Substitutions in a minibinder against a PD-(D/E)XK nuclease family transposase

The starting design was a three-helix, 72-residue minibinder modelled against a PD-(D/E)XK nuclease family transposase from Ligilactobacillus agilis, possibly a single domain of it. All structures and effects on binding came from computational prediction, and none was measured.

Target sequence: MLCTNENGDQFNVELQMVDEHNLAQRSRYYHALITNNMLAAGVDYQALRETWVIFLCAFDYLGLGLASDYFQMLSHYADHHALGDGSHTVVLNAKGNWSEVNDELKGIFS

Starting binder sequence: QSAWNQRLENLYRNAGEFLEEYEADEDERAIFESKVRDIEAAMESGSSDSPRLLLRAATSLAEHMAEVVQRN

Here is the predicted structure of the unmutated complex.
Amino acid sequence: MLCTNENGDQFNVELQMVDEHNLAQRSRYYHALITNNMLAAGVDYQALRETWVIFLCAFDYLGLGLASDYFQMLSHYADHHALGDGSHTVVLNAKGNWSEVNDELKGIFS
Amino acid sequence: QSAWNQRLENLYRNAGEFLEEYEADEDERAIFESKVRDIEAAMESGSSDSPRLLLRAATSLAEHMAEVVQRN
């Protein structure tokens, strides 16, 4: 599902039944497709809005057992400071451990 | 707009496949469908708080999916 908020940020929510072993590539493709649509009118790069790709998976992506995980571009050398490019990928795992989920949303919006 | 409607149709189709695959009962199906509507409402709000609202709704749906998948 794709939607746009009042700030121009765009969101894609997908339910994935089967692990096709391409979720990371799907995320990259969706971010690129959404971003290209934002920029096609000759807009300055600083006017790009945020893109969110959210997967609801019936399989354990990466095999880590995490109920939720969050991916963004981080610096390797500067204590994992965010690049701030505005791309956000969330994986929600129906086979993960949901007994310990509490404040993960705080980390995403901090 | 038409791309948005097509995405909604795909979500409902995949939801149906999930509920059938894991043999959801009437109560589990009703809860699932209610949580899908919460996602739709978050997407339609257009609020600047949409990332938080949408992620909360999606997380709630995923938690219900986990209850269905992992039950005995």
């Amino acid at each position: 599902m794709l939607c746009t908020n009042e700030n121009g940020d765009q969101f894609n929510v997908e339910l994935q039944m089967v692990d096709e072993h391409n979720l990371a590539q799907r995320s990259r493709y969706y971010h690129a497709l959404i971003t290209n649509n934002m920029l096609a009118a000759g807009v300055d790069y600083q006017a790009l809005r945020e893109t969110w790709v959210i997967f609801l998976c019936a399989f354990d992506y990466l095999g880590l057992g995490l109920a939720s995980d969050y991916f963004q571009m981080l610096s390797h050398y500067a204590d994992h400071h965010a690049l701030g490019d505005g791309s956000h990928t969330v994986v929600l795992n129906a086979k993960g451990n949901w007994s310990e989920v509490n404040d993960e949303l705080k980390g995403i919006f901090s | 707009q038409s791309a948005w409607n097509q995405r909604l149709e795909n979500l409902y189709r995949n939801a149906g496949e999930f509920l059938e695959e894991y043999e959801a009962d009437e109560d589990e199906r009703a809860i699932f469908e209610s949580k899908v509507r919460d996602i739709e409402a978050a997407m339609e709000s257009g609020s600047s708080d949409s990332p938080r609202l949408l992620l909360r709704a999606a997380t709630s749906l995923a938690e219900h999916m986990a209850e269905v998948v992992q039950r005995n």

Binder helix 3 lay across the target's hydrophobic strand residues Phe11, Val13, Trp52, Ile54, Val90 and Leu92 and reached the loop bearing Trp98. Helix 1 ran past target Leu15 and Met17 and, with helix 2, met the target's N-terminus. Each variant was made from, and compared with, the best design so far, called the template.

1. N14M, F18Q and S50W changed binder Asn14, hydrogen-bonded to the backbone of target Leu15; Phe18, against target Met17 and Ala58; and Ser50, against target Asn5 and Phe11. Predicted affinity fell sharply, and no reliable binding mode emerged. The lost hydrogen bond, the lost aromatic ring or crowding by tryptophan could each have been responsible.

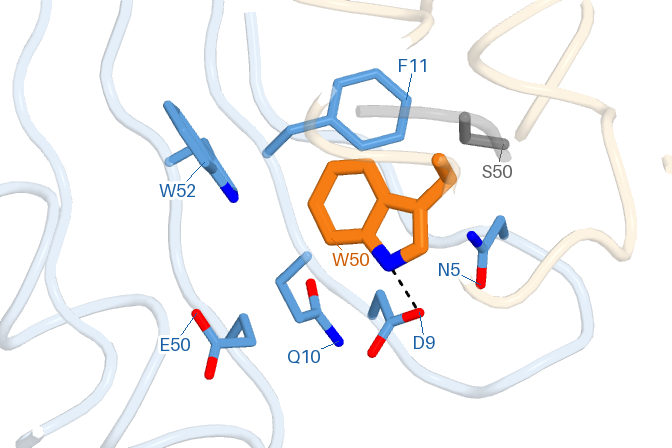
S50W near target Asn5, Phe11 and Trp52, with the old side chain gray, the new one orange and target residues blue. These views use one predicted model apiece and draw its polar contacts as dashes; the text counts only contacts that most of the models share.

2. F18L, G46R and A58R replaced binder Phe18, again on target Met17 and Ala58; Gly46, whose backbone bonded to target Glu6; and Ala58, which grazed target Ile54, Leu56 and Leu92. The result was a large fall in predicted affinity, with no dependable pose. Arg58 was a plausible cause, bringing a long, charged side chain to a hydrophobic patch.

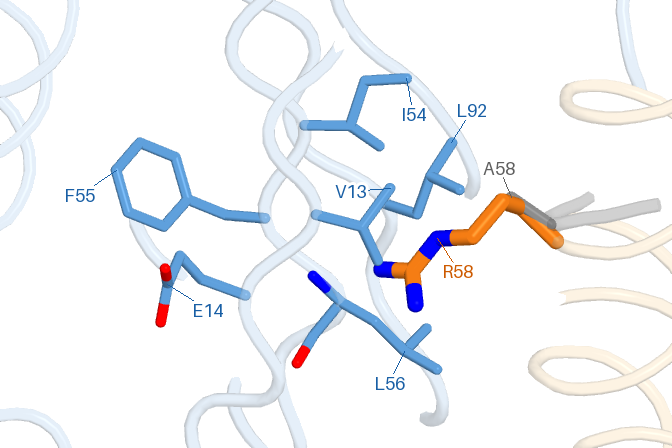
A58R with target Val13, Ile54, Leu56 and Leu92.

3. I39V, E40F, L54A and L55A came next. Binder Ile39 had touched target Met1, and Glu40 had no stable partner. Binder Leu54 had covered target Phe11, Val13 and Ile54, and Leu55 target Val90, Leu105 and Phe109. Predicted affinity fell. The new Phe40 reached target Met1, but the alanines kept only Phe11 and Phe109, respectively, suggesting that too little hydrophobic surface was buried.

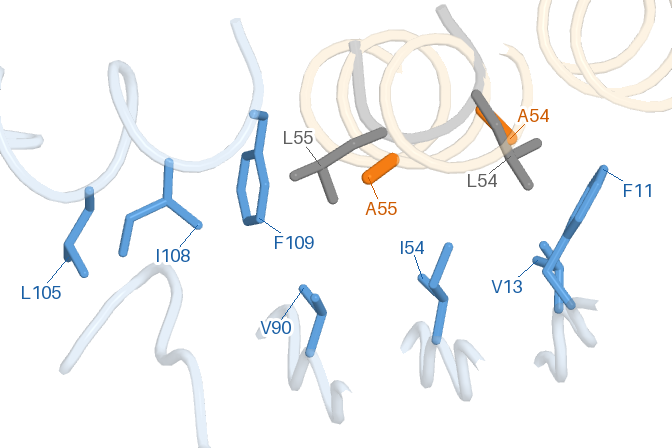
L54A and L55A with target Phe11, Val13, Ile54, Val90 and Phe109.

4. R7A, F18L, L54R and V69F altered binder Arg7, salt-bridged to target Glu14; Phe18, on target Met17; Leu54, on the hydrophobic strands; and Val69, beside target Lys95. Predicted affinity fell steeply, and the binder could not be placed with confidence. Burying the charge of Arg54 was probably costly, though the other substitutions may have contributed.

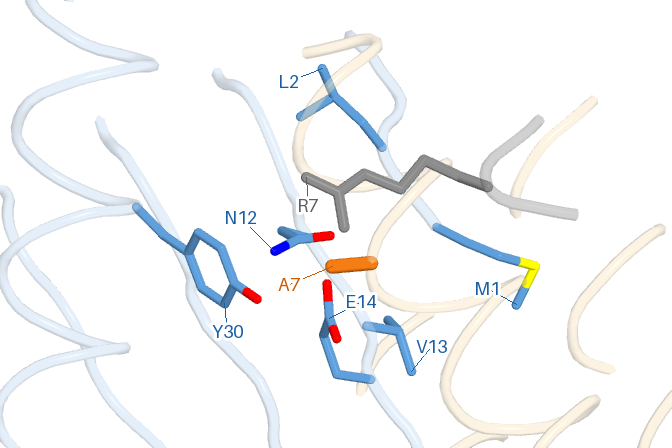
R7A near target Met1 and Glu14, with the variant superposed on the template's pose.

5. L54V alone shortened the binder leucine resting on target Phe11, Val13 and Ile54. Predicted affinity rose, and the variant became the template. Val54 kept only target Phe11. Binder Trp4 gained target Leu33 and Asn37, Leu8 gained target Tyr30, and Arg7 lost its salt bridge. A compact, still hydrophobic side chain may have let the helices settle better, although the local contacts did not explain the gain.

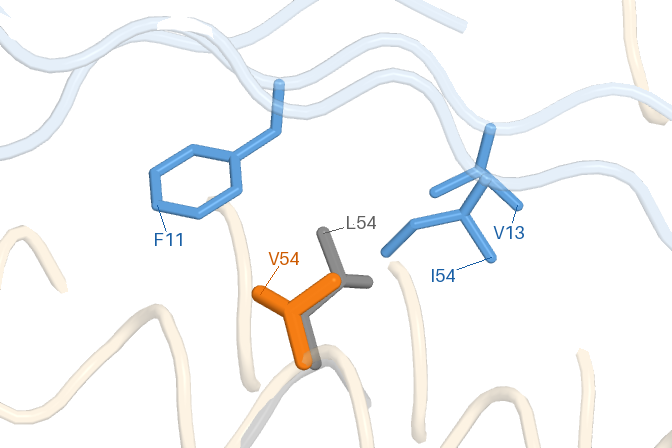
L54V with target Phe11, Val13 and Ile54.

6. Y22S, P51L, A58L and M65F replaced binder Tyr22, on target Met17; Pro51, on target Phe11, Trp52 and Phe109; Ala58, near target Leu56; and Met65, on target Leu15, Leu56 and Ala94. A large fall in predicted affinity followed, without a credible pose. Three substitutions added bulk to the binding face of helix 3 and may have overfilled it.

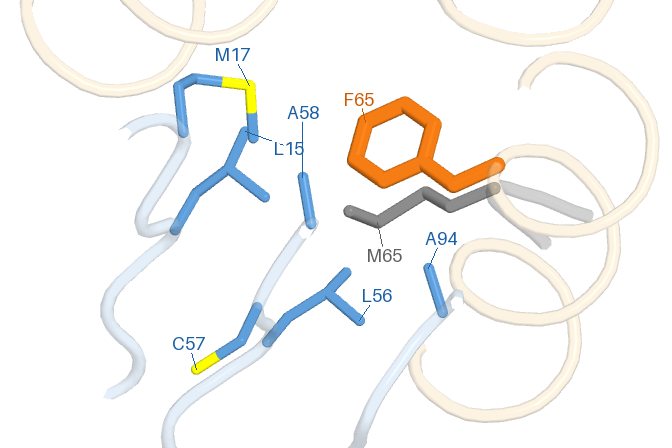
M65F with target Leu15, Leu56 and Ala94.

7. R7I, E9R, E40D and Q70V changed binder Arg7, now on target Tyr29; Glu9, which bonded to target Met1, Gln16 and Arg26; Glu40, on target Met1; and Gln70, hydrogen-bonded to the backbone of target Ala94 and Gly96. Predicted affinity fell. Ile7 met target Tyr30, but Arg9 only brushed Met1 and Val70 had no lasting contact. Losing the Arg26 salt bridge and the hydrogen bonds was the likely cost.

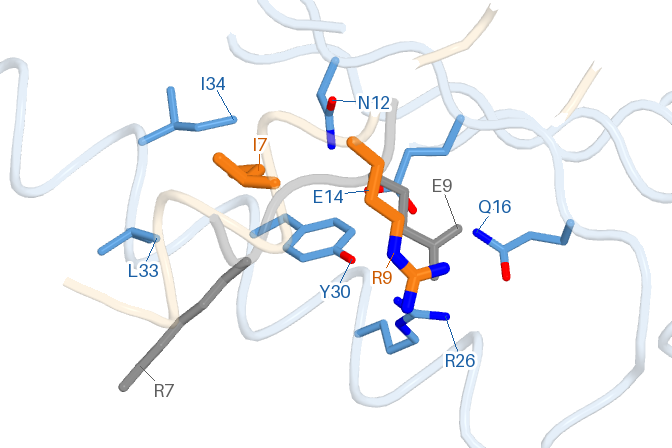
R7I and E9R near target Glu14, Gln16, Arg26 and Tyr30, with the template superposed on the new pose.

8. S48D, L55I, A58S and A66L acted on binder Ser48, bonded to target Glu6; Leu55, on target Val90, Leu105, Ile108 and Phe109; Ala58, near target Leu56; and Ala66, on target Ala94 and Trp98. Predicted affinity was essentially unchanged, and the template stayed. The pose shifted and Asp48 lost contact, while Ile55 reached target Trp52 and Ile54 and Ser58 met Leu56. Gains and losses may have cancelled.

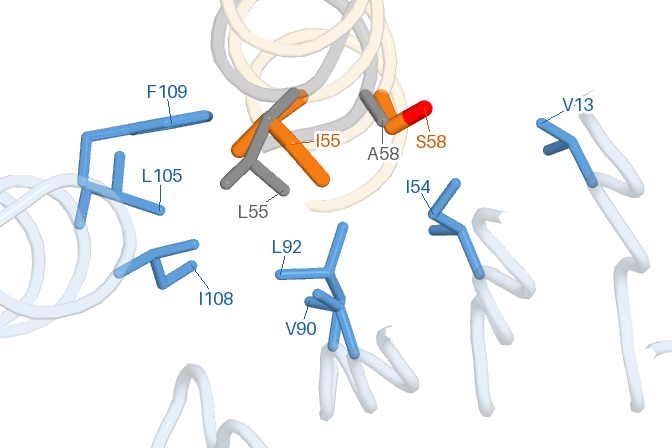
L55I and A58S with target Ile54, Val90, Leu92 and Phe109.

9. E9S, E40L, P51E and L55R replaced binder Glu9, with its salt bridge to target Arg26; Glu40, on target Met1; Pro51, on target Phe11, Trp52 and Phe109; and Leu55, on target Val90 and nearby hydrophobic residues. Predicted affinity held level, so the template was kept. Ser9 made no stable contact, but Glu51 stayed on target Phe11 and Trp52. Arg55 paired with target Glu104, perhaps offsetting the lost packing.

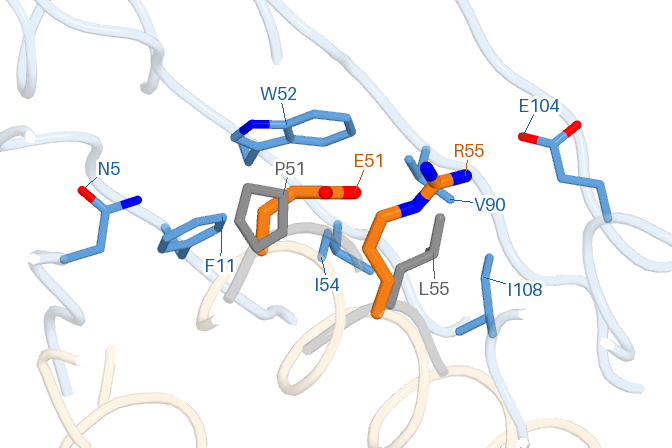
P51E and L55R with target Phe11, Trp52, Val90 and Glu104.

10. W4Q, Y12R and G46R removed binder Trp4, on target Leu2, Leu33 and Asn37; Tyr12, on target Met1; and Gly46, bonded to target Glu6. Predicted affinity rose, giving a new template. The new side chains scarcely engaged the target, but the binder shifted. Its Arg7 now bonded to the backbone of target Phe11 and touched Asn12, and its Leu11 moved from target Met1 to Val13. The gain may have come from this reseating along the strand.

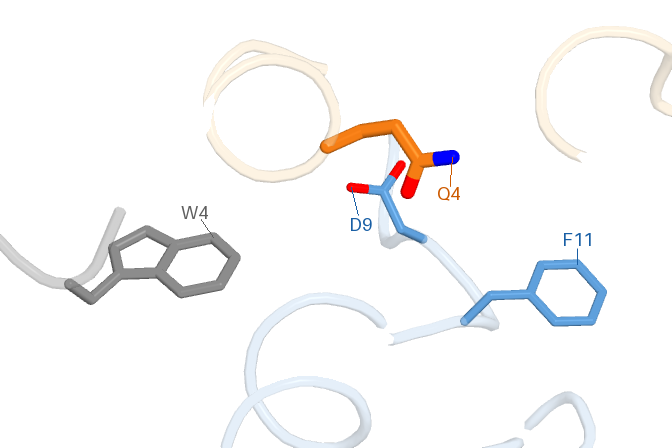
W4Q near target Asp9 and Phe11, with the previous template superposed on the new pose.

11. Q4K, A58M, T59V and E63W changed binder Gln4, lightly touching target Asp9 and Phe11; Ala58, near target Ile54, Leu56 and Leu92; and Thr59 and Glu63, both on target Trp98. Predicted affinity fell markedly. Met58 pressed on target Val13, Ile54 and Leu56, Val59 moved to Leu92 and Leu105, and Trp63 added Val101, but binder Arg7 and Leu11 lost their new strand contacts. Extra bulk on helix 3 may have levered helix 1 away.

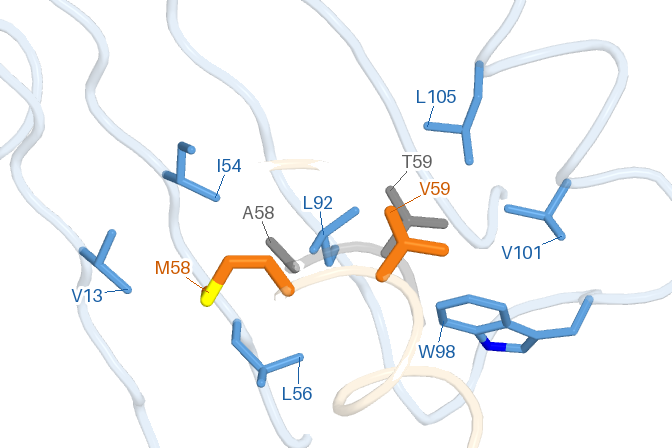
A58M and T59V with target Ile54, Leu56, Leu92 and Trp98.

12. A3V, L55M, A58S and L61P replaced binder Leu55, on target Val90 and Phe109, and three residues making faint contacts: Ala3 with target Asp9 and Asn37, and Ala58 and Leu61 with target Leu56. There was a steep fall in predicted affinity and no trustworthy pose. Proline, which cannot donate a backbone hydrogen bond, probably disrupted helix 3.

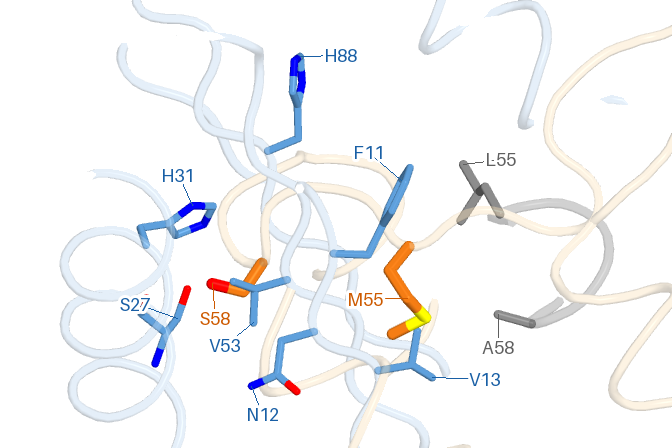
L55M and A58S with target Phe11, Val13 and Val53, the variant superposed on the template's pose.

13. A3R, P51M, M65W and A66V enlarged binder Ala3, near target Asp9; Pro51, on target Phe11 and Trp52; Met65, on target Leu15, Leu56 and Ala94; and Ala66, on target Ala94 and Trp98. Predicted affinity fell far below the template's, and the placement was uncertain. As in variant 6, positions 51 and 65 had changed together, so crowding at either was possible.

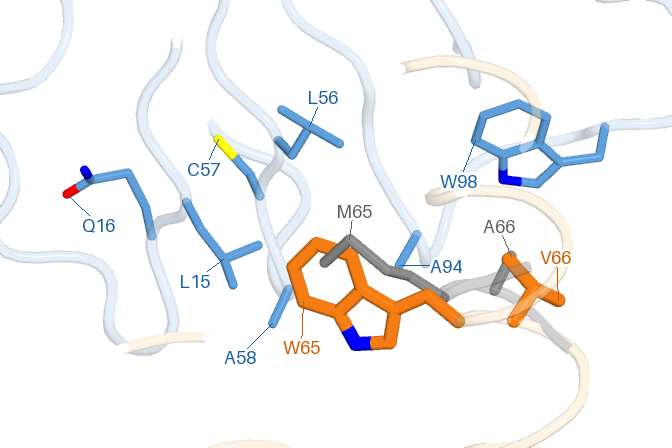
M65W and A66V with target Leu15, Leu56, Ala94 and Trp98.

14. A62V alone enlarged the binder alanine lying against target Leu92 and Trp98. Predicted affinity fell. Val62 also reached target Leu56, Asn93 and Ala94, but the binder shifted, and its Arg7 and Leu11 lost their hold on target Phe11, Asn12 and Val13. The site apparently had too little room for a branched side chain.

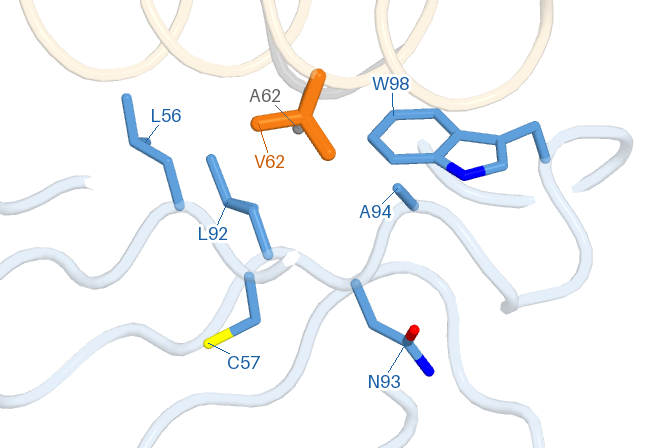
A62V with target Leu56, Leu92, Ala94 and Trp98.

15. N14D placed a negative charge on the binder residue whose amide bonded to the backbone of target Leu15. Predicted affinity barely moved, and the template was retained. Asp14 only skimmed Leu15, suggesting that the hydrogen bond contributed little.

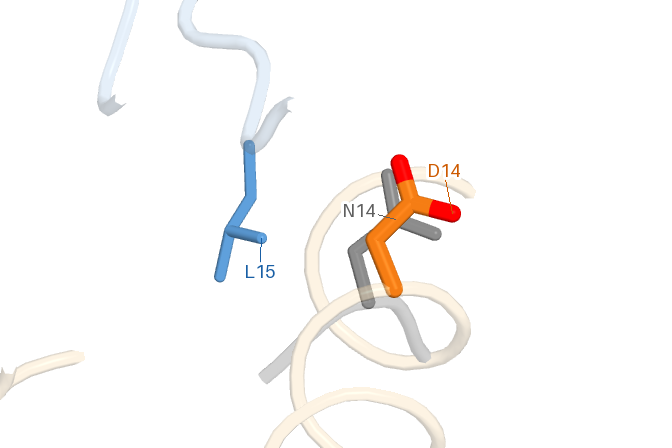
N14D beside target Leu15.

16. R52F, L55M and M65W changed binder Arg52, on target Phe109; Leu55, on target Val90, Leu105, Ile108 and Phe109; and Met65, on target Leu15, Leu56 and Ala94. Predicted affinity fell sharply. Phe52 added target Leu105 and Met55 added Trp52 and Ile54, while Trp65 traded Ala94 for Cys57 and Ala58. Binder Thr59 left target Trp98, and Gln70 lost its bond to target Gly96. The bulky indole may have pushed helix 3 off that loop.

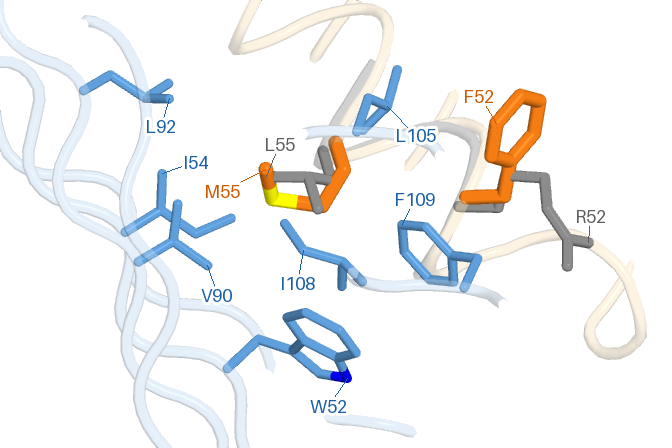
R52F and L55M with target Trp52, Val90, Leu105 and Phe109.

17. N5E, R7N, A15V and E63R replaced binder Asn5, which had no stable contact; Arg7, bonded to target Asp9 and the Phe11 backbone; Ala15, grazing target Leu15; and Glu63, on target Trp98. Predicted affinity rose, and this variant became the template. Asn7 hydrogen-bonded to target Asn12 and the Val13 backbone, and Arg63 to the Trp98 backbone. Glu5 and Val15 added no contacts, so the new bonds were the likelier source of the gain, though neither was tested alone.

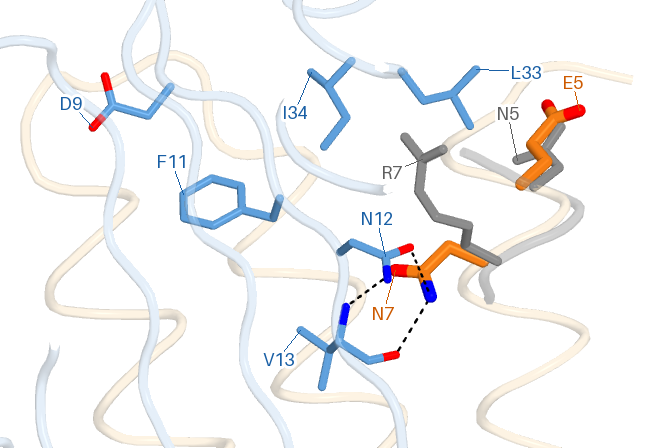
N5E and R7N with target Asp9, Phe11, Asn12 and Val13.

18. Y22R, R52K and A66L altered binder Tyr22, just touching target Met17 and Ala58; Arg52, on target Phe109; and Ala66, on target Ala94 and Trp98. Predicted affinity fell substantially. Lys52 and Leu66 kept the same partners, but Arg22 had none, and binder Arg63 and Gln70 lost their bonds to target Trp98 and Ala94. Leu66 may have crowded this loop, although it had been accommodated in the shifted pose of variant 8.

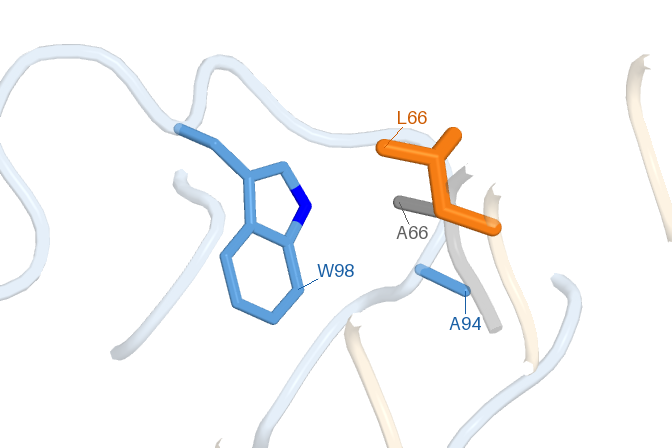
A66L with target Ala94 and Trp98.

The best design was variant 17, which carried L54V, W4Q, Y12R, G46R, N5E, R7N, A15V and E63R. Its predicted affinity was far above that of the starting design, and its interface was modelled with confidence.

Final binder sequence: QSAQEQNLENLRRNVGEFLEEYEADEDERAIFESKVRDIEAAMESRSSDSPRLVLRAATSLARHMAEVVQRN

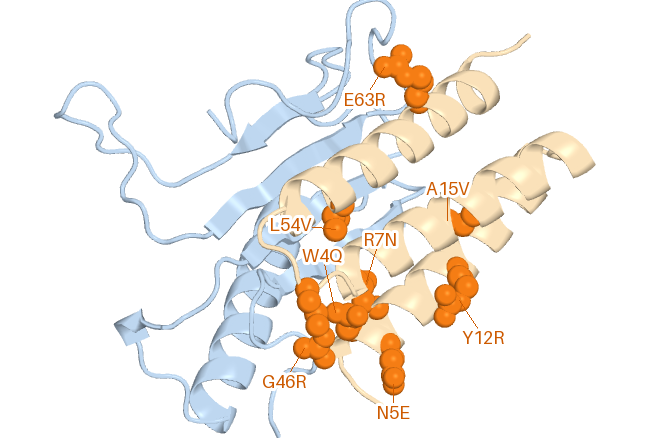
The final complex, with the target pale blue, the binder pale orange and side chains differing from the start as orange spheres.

The predictions favored a close-lying helix 3 with moderately sized hydrophobic side chains: binder Pro51 and Val54 on target Phe11, Leu55 on target Trp52, Ile54, Val90 and Phe109, and Met65 on target Leu15 and Leu56. Binder positions 58 and 62 did best small, and alanine was the safer choice at 66. Helix 1 supplied Leu11 against target Val13 and Phe18 against target Leu15 and Met17. Around this core, the predictions favored polar side chains able to reach the target's backbone: Asn7 at Val13, Arg63 at Trp98, and Gln70 at Ala94 and Gly96. Contacts with the target's N-terminus appeared dispensable.

Valine at binder position 62 was disfavored on its own. Large residues at 58, aromatics at 65, arginine at 54, proline at 61 and replacements of Phe18 also appeared best avoided, although each was tested only alongside other substitutions. Added contacts did not reliably raise predicted affinity, especially when they came at the expense of hydrogen bonds to the target's backbone.